Designing a minibinder against a bacterial DUF1934 protein

A tyrosine on one of the target's loops was the landmark of this site, with binder side chains gathered around it in the starting model. The target was a bacterial DUF1934 domain-containing protein, and the binder had 63 residues, forming three helices and a tail. All structures and outcomes here were computed, and none was measured.

Target: MEENYLISIRGRQMVNDQTSEIEVTAFGSYIKKNGKRFITYKEYDKDTNHSQTSVLKVEDSRCITLMRGGMDGTRLILENGKRHMCQYSTEYGQMMLGVYTSNVDNQLTDEGGRLIVNYTLDLNANLSSVNQIYITVKEVDHKNVKIRTAGKGPAAAGNPVSHSQSAGSAGAACQ

Starting binder: MSKIEKILKSLEGTESFRKAKKTVREVVKKKFPNISEEEEEEKTLDLLFDVFEDLFNPAFSSN

Predicted starting complex, target first:
Amino acid sequence: MEENYLISIRGRQMVNDQTSEIEVTAFGSYIKKNGKRFITYKEYDKDTNHSQTSVLKVEDSRCITLMRGGMDGTRLILENGKRHMCQYSTEYGQMMLGVYTSNVDNQLTDEGGRLIVNYTLDLNANLSSVNQIYITVKEVDHKNVKIRTAGKGPAAAGNPVSHSQSAGSAGAACQ
Amino acid sequence: MSKIEKILKSLEGTESFRKAKKTVREVVKKKFPNISEEEEEEKTLDLLFDVFEDLFNPAFSSN
Repeated sequence: MEENYLISIRGRQMVNDQTSEIEVTAFGSYIKKNGKRFITYKEYDKDTNHSQTSVLKVEDSRCITLMRGGMDGTRLILENGKRHMCQYSTEYGQMMLGVYTSNVDNQLTDEGGRLIVNYTLDLNANLSSVNQIYITVKEVDHKNVKIRTAGKGPAAAGNPVSHSQSAGSAGAACQ
Repeated sequence: MSKIEKILKSLEGTESFRKAKKTVREVVKKKFPNISEEEEEEKTLDLLFDVFEDLFNPAFSSN
């Protein structure tokens, strides 16, 4: 599977009226199959030096499924207007999360685009977080290989993808 | 400590936090039935914070 796309994920999470934000960029794949779209990217665990592949399956304009780790892994269903009890896999075993999706704004095409999801998470109806994720998918331009995300946000992202100032040289290079 | 961990710690006195923590503790107890109460508490809090840090976030920081 070739990593020909730049995947940018921005998240905002609110618990008890206090907000946390994150922004991360990774190279990944964007696969179109049987009328569905699949966004894949790797996540790096600095504590174990292992990577884990996440798959966002875009079922249709109103439903996305996040998958990690196969049948016994994490499977979150983000279906517009619905609450699902979803499996979440941890190093200590599986647990169930409540996931309610208030909105899916799907502007993905075969070439890429953006996806915005508003949802909440709860642990057995307790300690709810209100989340918005904003995902962009952009094909890597081989003629401008130095173009990276123009990402802004916390510098604490554990993904090894650099978000530094190299974007200032965009458009200068040809192969 | 991440910002979300700080937010969650500020809620430790609430009933909602206590109930969420109880749910997570059962997962830890099932995996590690013979650890000390102090170690169980540490793992329970680590896991509770990870739940809110890991979803749709490519950064795995679960410290």

Binder helix 1 lay along the target's Val15 to Ser20, and helix 2 ran past its Leu123 and Leu127 to that tyrosine, Tyr92. Helix 3 and the tail covered largely hydrophobic strands. Each candidate was compared with the incumbent, the best design so far. Substituted residues always belong to the binder.

1. Ser16 to Ile came with Asn57 to Val. The helix 2 serine had hydrogen-bonded to the backbone of target Leu127, and the tail asparagine had packed on target Ile22. The pair was predicted to bind more loosely than the incumbent. Val57 kept its partner, but Ile16 only packed on Leu127, bonding through its backbone to target Asn126, and the pose shifted. Losing the polar side chain at 16 may have contributed.

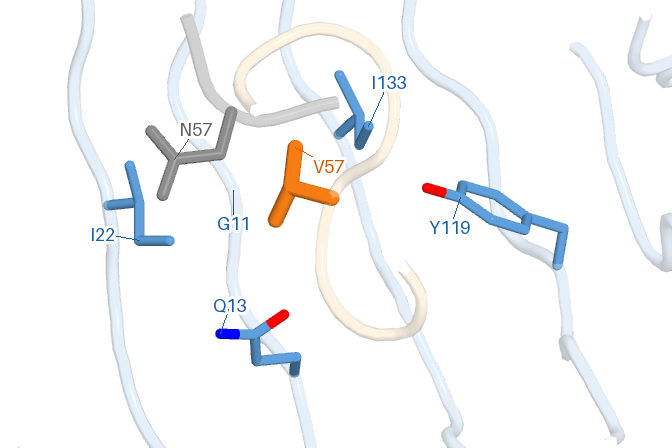
Asn57 to Val near target Gln13, Ile22 and Tyr119, with the old binder laid onto the new pose (old side chain gray, new orange, target residues blue). Here and below, any dashes link polar atoms that lie close in one sampled model; the text counts only contacts that most of the models share.

2. This candidate combined Ile7 to Arg, Lys43 to Val and Phe56 to Tyr. Ile7 had touched target Val15 and Gln18, Lys43 target Tyr92, and Phe56 a hydrophobic pocket including target Leu66, Tyr119 and Ile133. Against the incumbent, it likely lost on binding. Arg7 gained hydrogen bonds, but the pose shifted and Tyr56 lay outside the pocket, along target Gly11 to Gln13. The pocket may have accommodated the hydroxyl poorly.

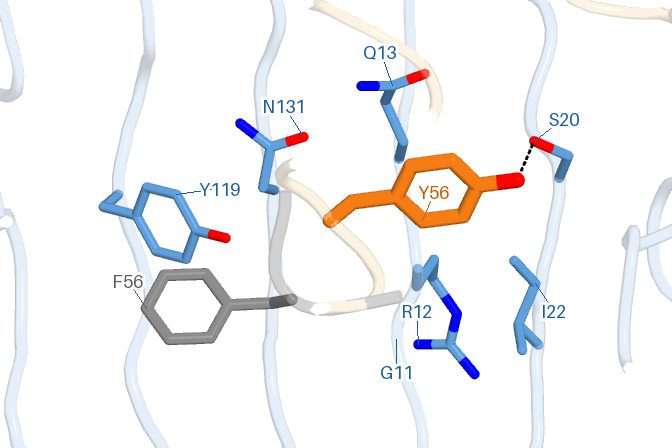
Phe56 to Tyr beside target Gly11, Arg12 and Gln13, with the old binder laid onto the new pose.

3. Val24 to Tyr changed a helix 2 residue resting on target Leu123, while Ser61 to Glu changed a tail residue with no steady partner. The variant was expected to fall far short of the incumbent in binding. It gave no reliable pose, so crowding by the bulky tyrosine was only a guess.

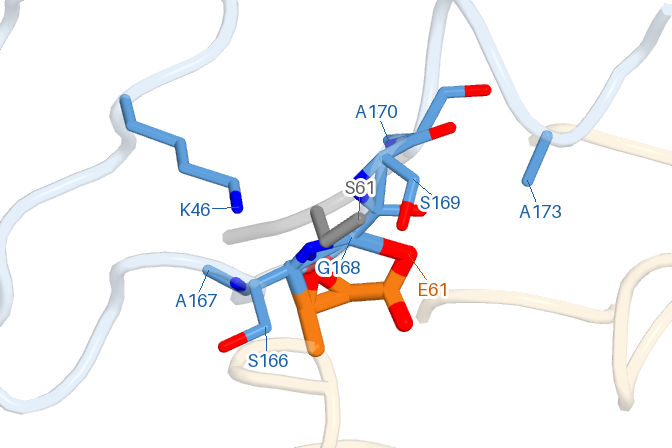
Ser61 to Glu, drawn with target Lys46 and Ser166 to Ala170.

4. Leu48 to Val and Phe56 to Trp both fell in helix 3, where the leucine had touched target Leu127 and the phenylalanine occupied the pocket. With both, predicted affinity rose, and this became the incumbent. Val48 only grazed Leu127. Trp56 stayed in the pocket, reached target Ile9 and Ile22, and hydrogen-bonded to target Tyr119. An indole offers a broad surface plus a hydrogen-bond donor, which plausibly helped, although neither substitution was tested alone.

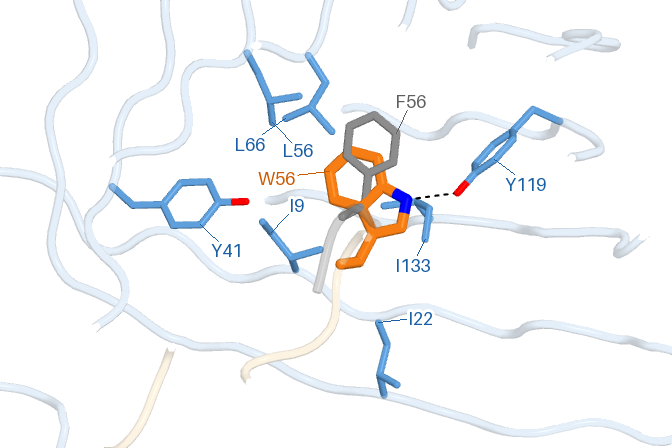
Phe56 to Trp among target Ile9, Ile22, Leu66, Tyr119 and Ile133.

5. Next came Phe52 to Met, Pro58 to Ser and Phe60 to Asn. Phe52 had packed on target Leu121, Leu123, Leu127 and Ser129; in the tail, Pro58 had touched target Val24 and Phe60 had brushed target Glu43. Swapping these in left a weaker predicted binder. The pose shifted, Met52 lost Leu121 and Ser129, and the substituted tail residues made little contact. Reduced packing, with no new polar bonds to compensate, was a plausible cause.

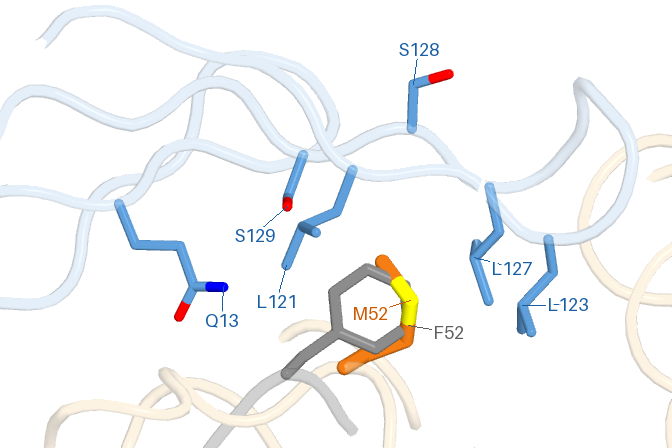
Phe52 to Met beside target Leu121, Leu123, Leu127 and Ser129.

6. Leu47 to Tyr, Phe52 to Leu and Asn63 to Phe arrived together. Leu47 had packed on target Thr90 and Tyr92, Phe52 on the leucine cluster, and the terminal Asn63 on nothing consistently. This combination was modelled as binding far more loosely. No trustworthy pose emerged to show which substitution mattered.

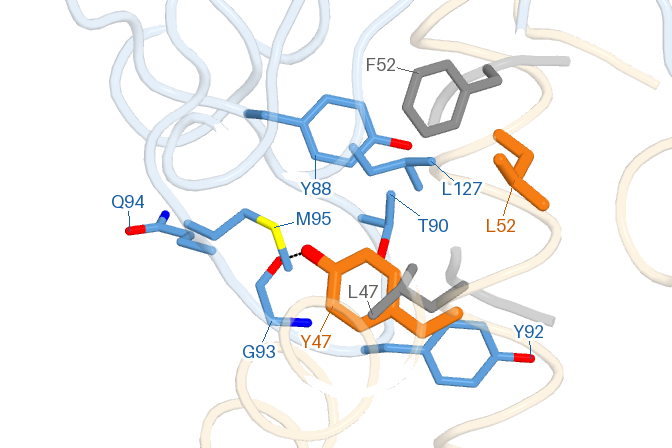
Leu47 to Tyr and Phe52 to Leu, with target Tyr88, Thr90, Tyr92 and Leu127.

7. Phe17 to Trp enlarged a helix 2 contact with target Leu127, and Trp56 to Leu replaced the pocket residue. Against the incumbent, the pair likely lost on binding. Trp17 still touched Leu127, while Leu56 moved toward target Gly11 to Gln13, without the Tyr119 hydrogen bond. As in candidate 2, residue 56 had left the pocket, perhaps with nothing adequate taking its place.

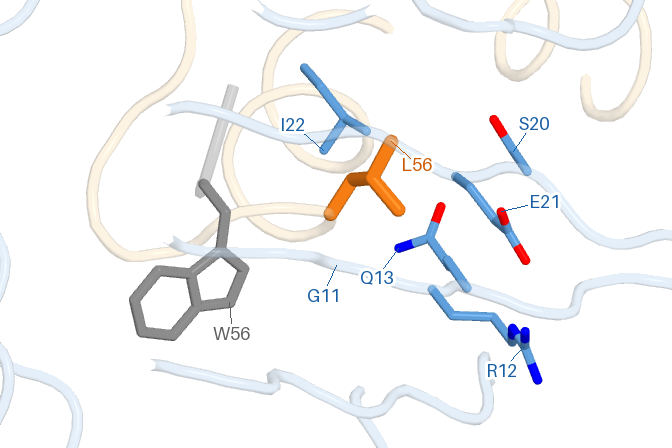
Trp56 to Leu near target Gly11, Gln13 and Ile22, with the old binder laid onto the new pose.

8. The substitutions were Glu5 to Arg, Leu55 to Met and Ala59 to Gly. Only Leu55, in helix 3, had steady contacts, packing on target Leu66 and Leu76 and bonding through its backbone to target Arg68. The variant was expected to surpass the incumbent in binding, and replaced it. Met55 kept that bond and packed on target Leu76, Tyr88 and Leu121. Arg5 stayed clear of the target, and Gly59 hardly touched it. Flexible methionine may have fitted this surface better, though the credit could not be divided.

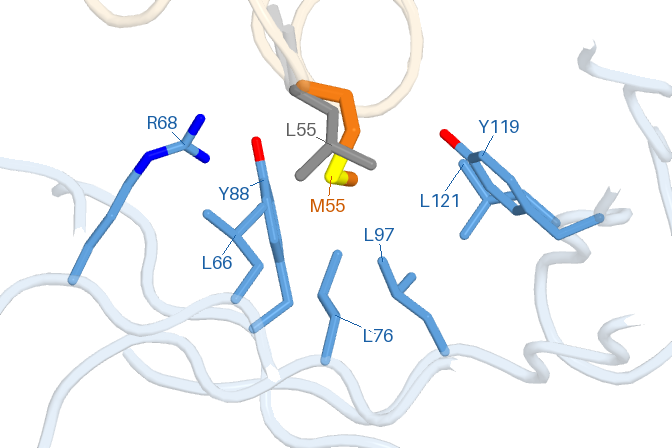
Leu55 to Met among target Leu66, Arg68, Leu76, Tyr88 and Leu121.

9. This one carried Ile7 to Leu, Val51 to Ala and Asn63 to Arg. Ile7 had touched target Val15 and Gln18, Asn63 had no regular partner, and Val51 of helix 3 had nestled among target Tyr88, Met95, Leu97 and Leu123. Predicted affinity fell sharply. Leu7 kept its partners and Arg63 met target Asp47, but Ala51 lost Met95 and Leu123 in a shifted pose. Alanine probably underfilled this hydrophobic patch.

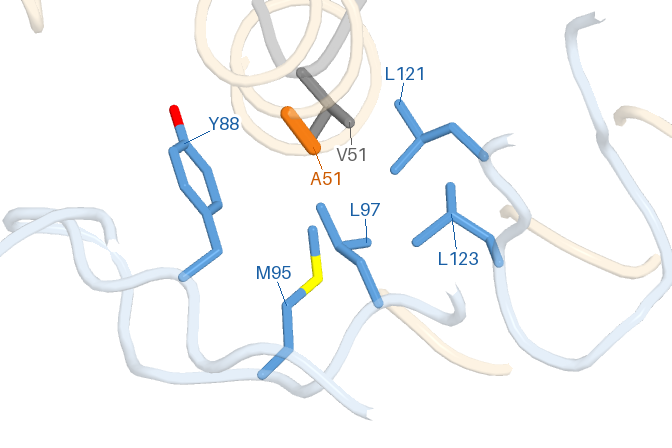
Val51 to Ala with target Tyr88, Met95, Leu97 and Leu123.

10. Ile4 to Val, Phe17 to Glu and Val51 to Arg replaced residues that had packed on target Ser20, Leu127 and the Met95 patch, respectively. They made a much weaker predicted binder, with no dependable pose. Putting charges at two hydrophobic contacts was a likely problem, since charged groups are costly to strip of water.

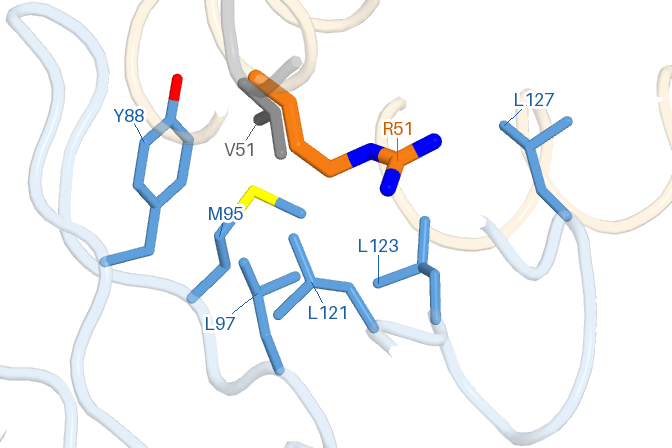
Val51 to Arg with target Tyr88, Met95, Leu97 and Leu121.

11. Ile4 to His, Lys31 to Thr and Val51 to Tyr altered contacts with target Ser20, Tyr92 and the Met95 patch, in that order. This candidate was predicted to bind much more loosely. Each new side chain found a hydrogen bond, but the pose shifted, and Tyr51 lost target Tyr88 while reaching toward Leu127. The ring may have been too large for the space valine had occupied.

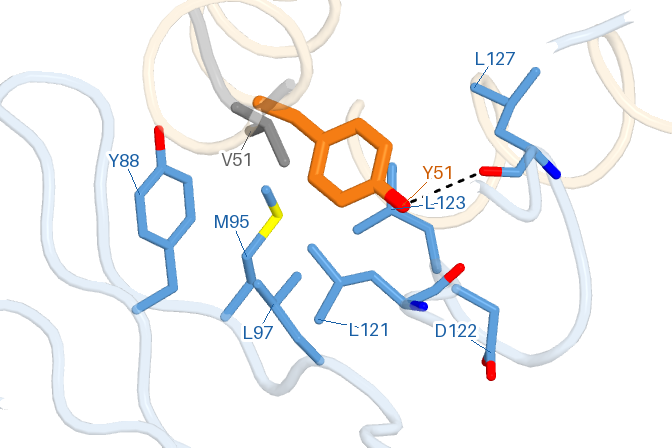
Val51 to Tyr with target Tyr88, Met95, Leu123 and Leu127.

12. Phe52 to Tyr added a hydroxyl at the target's leucine cluster, and Trp56 to Gly removed the side chain that had filled the pocket and bonded to target Tyr119. The pair likely won on binding and became the incumbent. Tyr52 kept its packing and added a hydrogen bond to the backbone of target Leu127. Gly56 made little contact, but the pose shifted: binder Asp54 formed a salt bridge with target Arg68, Pro58 covered target Leu66, Leu76 and Ile133, and Phe60 settled on target Ile9 and Tyr41. Glycine may have let the tail turn and take over the hydrophobic surface, though its effect was inseparable from the tyrosine's.

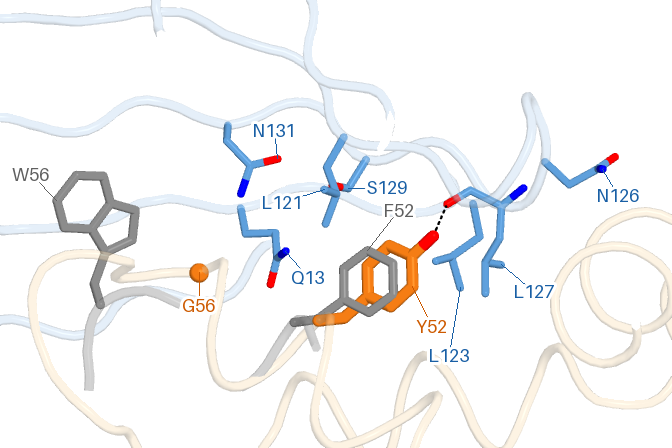
Phe52 to Tyr and Trp56 to Gly, with target Gln13, Leu127, Ser129 and Asn131.

13. Phe32 to Gln changed a loop residue touching target Tyr92, and Tyr52 to Gln removed the ring at the leucine cluster. The variant was expected to roughly equal the incumbent in binding, and was not kept. Gln32 still touched Tyr92. Gln52 gave up the packing but hydrogen-bonded to target Gln13, Ser129 and the Leu127 backbone, so polar contacts apparently could stand in for the ring.

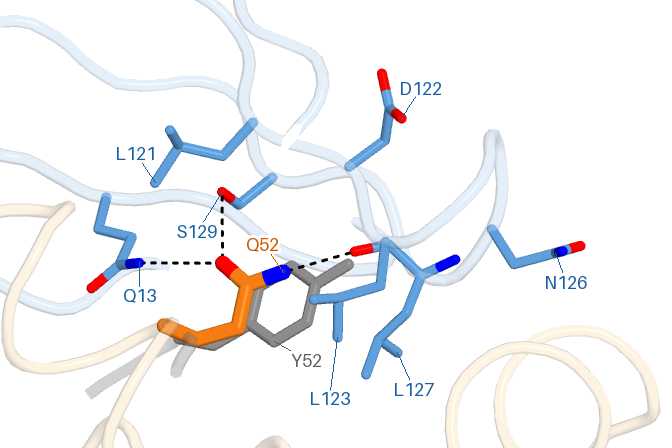
Tyr52 to Gln with target Gln13, Leu127 and Ser129.

14. Lys31 to Tyr accompanied Phe32 to Gln, both at residues that had packed on target Tyr92. Predicted affinity dropped steeply, and no convincing pose was found. Because Gln32 had been tolerated in candidate 13, suspicion fell on Tyr31, whose rigid ring might have crowded the target loop.

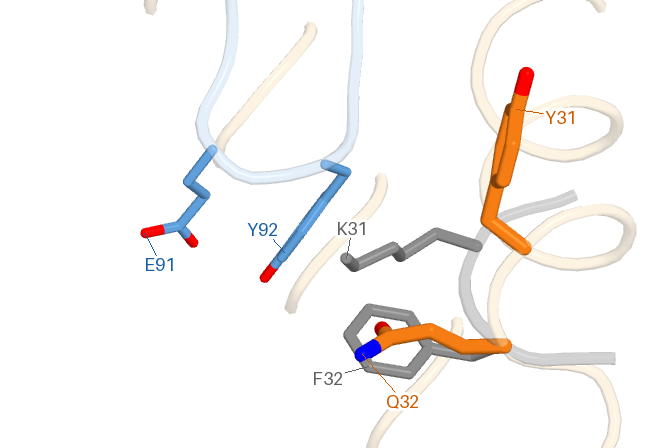
Lys31 to Tyr and Phe32 to Gln near target Glu91 and Tyr92, with the variant laid onto the earlier design's pose.

15. Val24 to Ile came with Pro58 to Glu. Val24 had rested on target Leu123, and Pro58 on target Leu66, Leu76 and Ile133. The swap left a weaker predicted binder. Ile24 added target Met95, but the pose shifted and Glu58 merely brushed target Ile22. A carboxylate was presumably a poor replacement for a rigid, nonpolar ring on that surface.

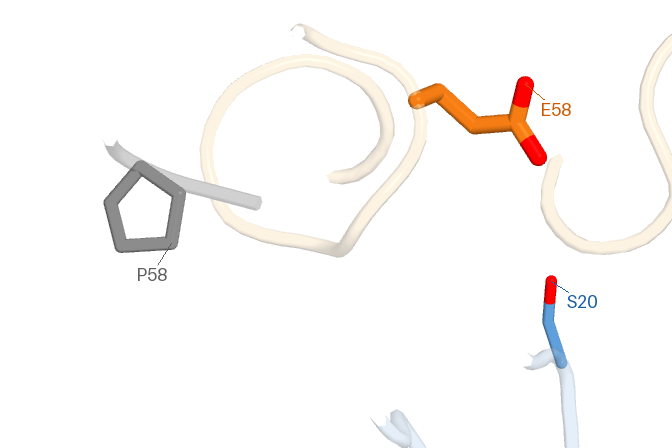
Pro58 to Glu with target Ser20, the old binder laid onto the new pose.

16. This candidate had Ser16 to Glu, Lys22 to Glu and Phe60 to Tyr. Ser16 had bonded to the target's Leu127 backbone, Lys22 had no steady partner, and Phe60 had lain across target Ile9, Val24, Ala26, Tyr41 and Glu43. It was modelled as binding about as tightly as the incumbent, which stayed. Glu16 kept the hydrogen bond, and Tyr60 touched only target Ile22 and Val24. New helix 2 packing on target Met95 may have offset that loss.

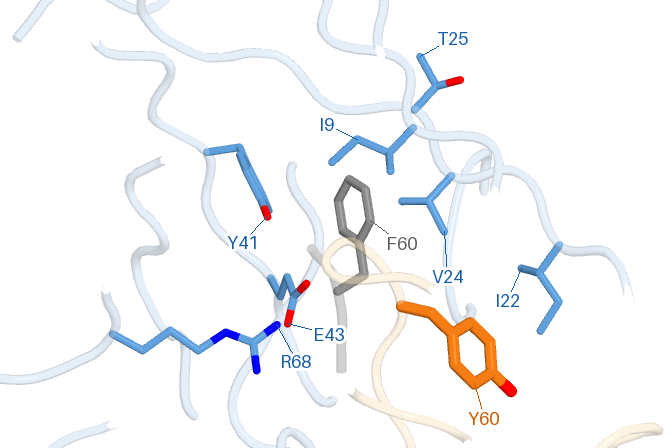
Phe60 to Tyr among target Ile9, Ile22, Val24 and Tyr41.

17. Lys3 to Arg, Ile4 to Leu and Ser62 to Pro followed. Lys3 had bonded to the backbone of target Thr19, Ile4 had packed on target Gln13 and Val15, and Ser62 had no lasting contact. The candidate likely tied on binding and was set aside. Arg3 kept the bond, Leu4 kept Gln13, and Pro62 stayed free, suggesting that helix 1 tolerated conservative changes.

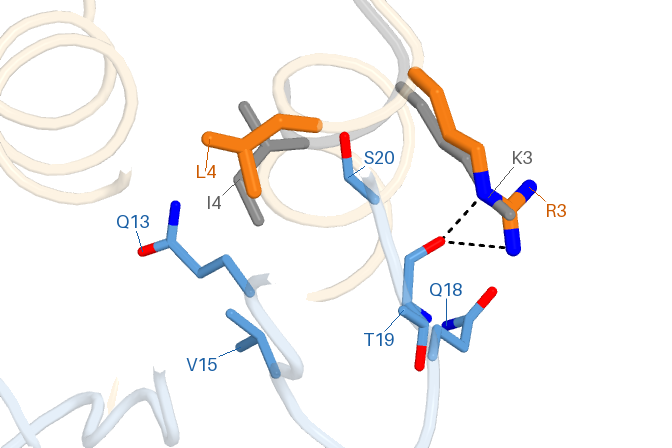
Lys3 to Arg and Ile4 to Leu along target Gln13, Val15, Thr19 and Ser20.

18. Ser16 to Glu was combined with Phe32 to Leu and Lys43 to Arg. The serine had bonded to the target's Leu127 backbone, and the other two had packed on target Tyr92. Binding was expected to match the incumbent's, so nothing was carried forward. Glu16 and Leu32 kept those contacts, while Arg43 added a salt bridge to target Glu91 and a hydrogen bond to Tyr92. Competition from water may have made these additions worth little.

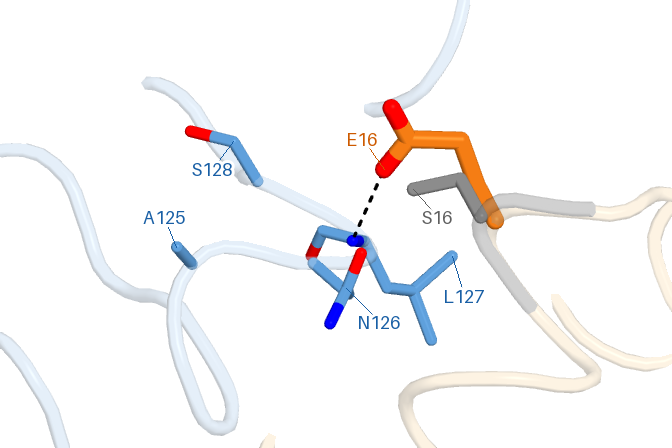
Ser16 to Glu beside target Ala125, Asn126, Leu127 and Ser128.

The best design overall was candidate 12, carrying Glu5 to Arg, Leu48 to Val, Phe52 to Tyr, Leu55 to Met, Phe56 to Gly and Ala59 to Gly. It was predicted to bind far better than the start, with a confidently modelled interface.

Final binder: MSKIRKILKSLEGTESFRKAKKTVREVVKKKFPNISEEEEEEKTLDLVFDVYEDMGNPGFSSN

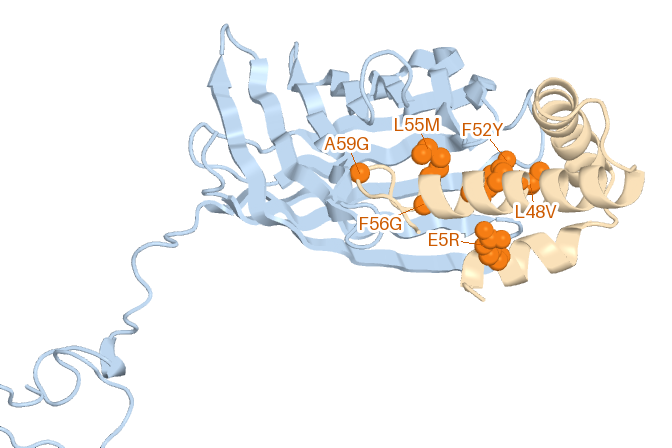
The final complex, with the target pale blue, the binder pale orange and side chains that differ from the start as orange spheres.

The predictions favored an interface centered on binder helix 3 and the tail, although every candidate mixed substitutions, so single-position preferences remained inferences. Position 51 suited a compact hydrophobe, valine, against target Tyr88, Met95 and Leu97. Position 52 suited tyrosine or glutamine, both able to bond to the target's Leu127 backbone. Asp54 paired with target Arg68, and Met55 packed on target Leu76, Tyr88 and Leu121. The target surface around Ile9, Leu66 and Ile133 favored nonpolar cover, either from Trp56 or, in the best design, from Pro58 and Phe60 following Gly56.

Elsewhere, the models favored a hydrogen-bonding side chain at binder position 16, a hydrophobe at 17 and a modest aliphatic residue at 24, while 32 and 43 allowed some variety around target Tyr92. The changes to avoid, on these predictions, were shrinking, enlarging or charging 51, placing tyrosine at 24 or 31, putting glutamate at 17 or 58, and using methionine or leucine at 52 or tyrosine or leucine at 56.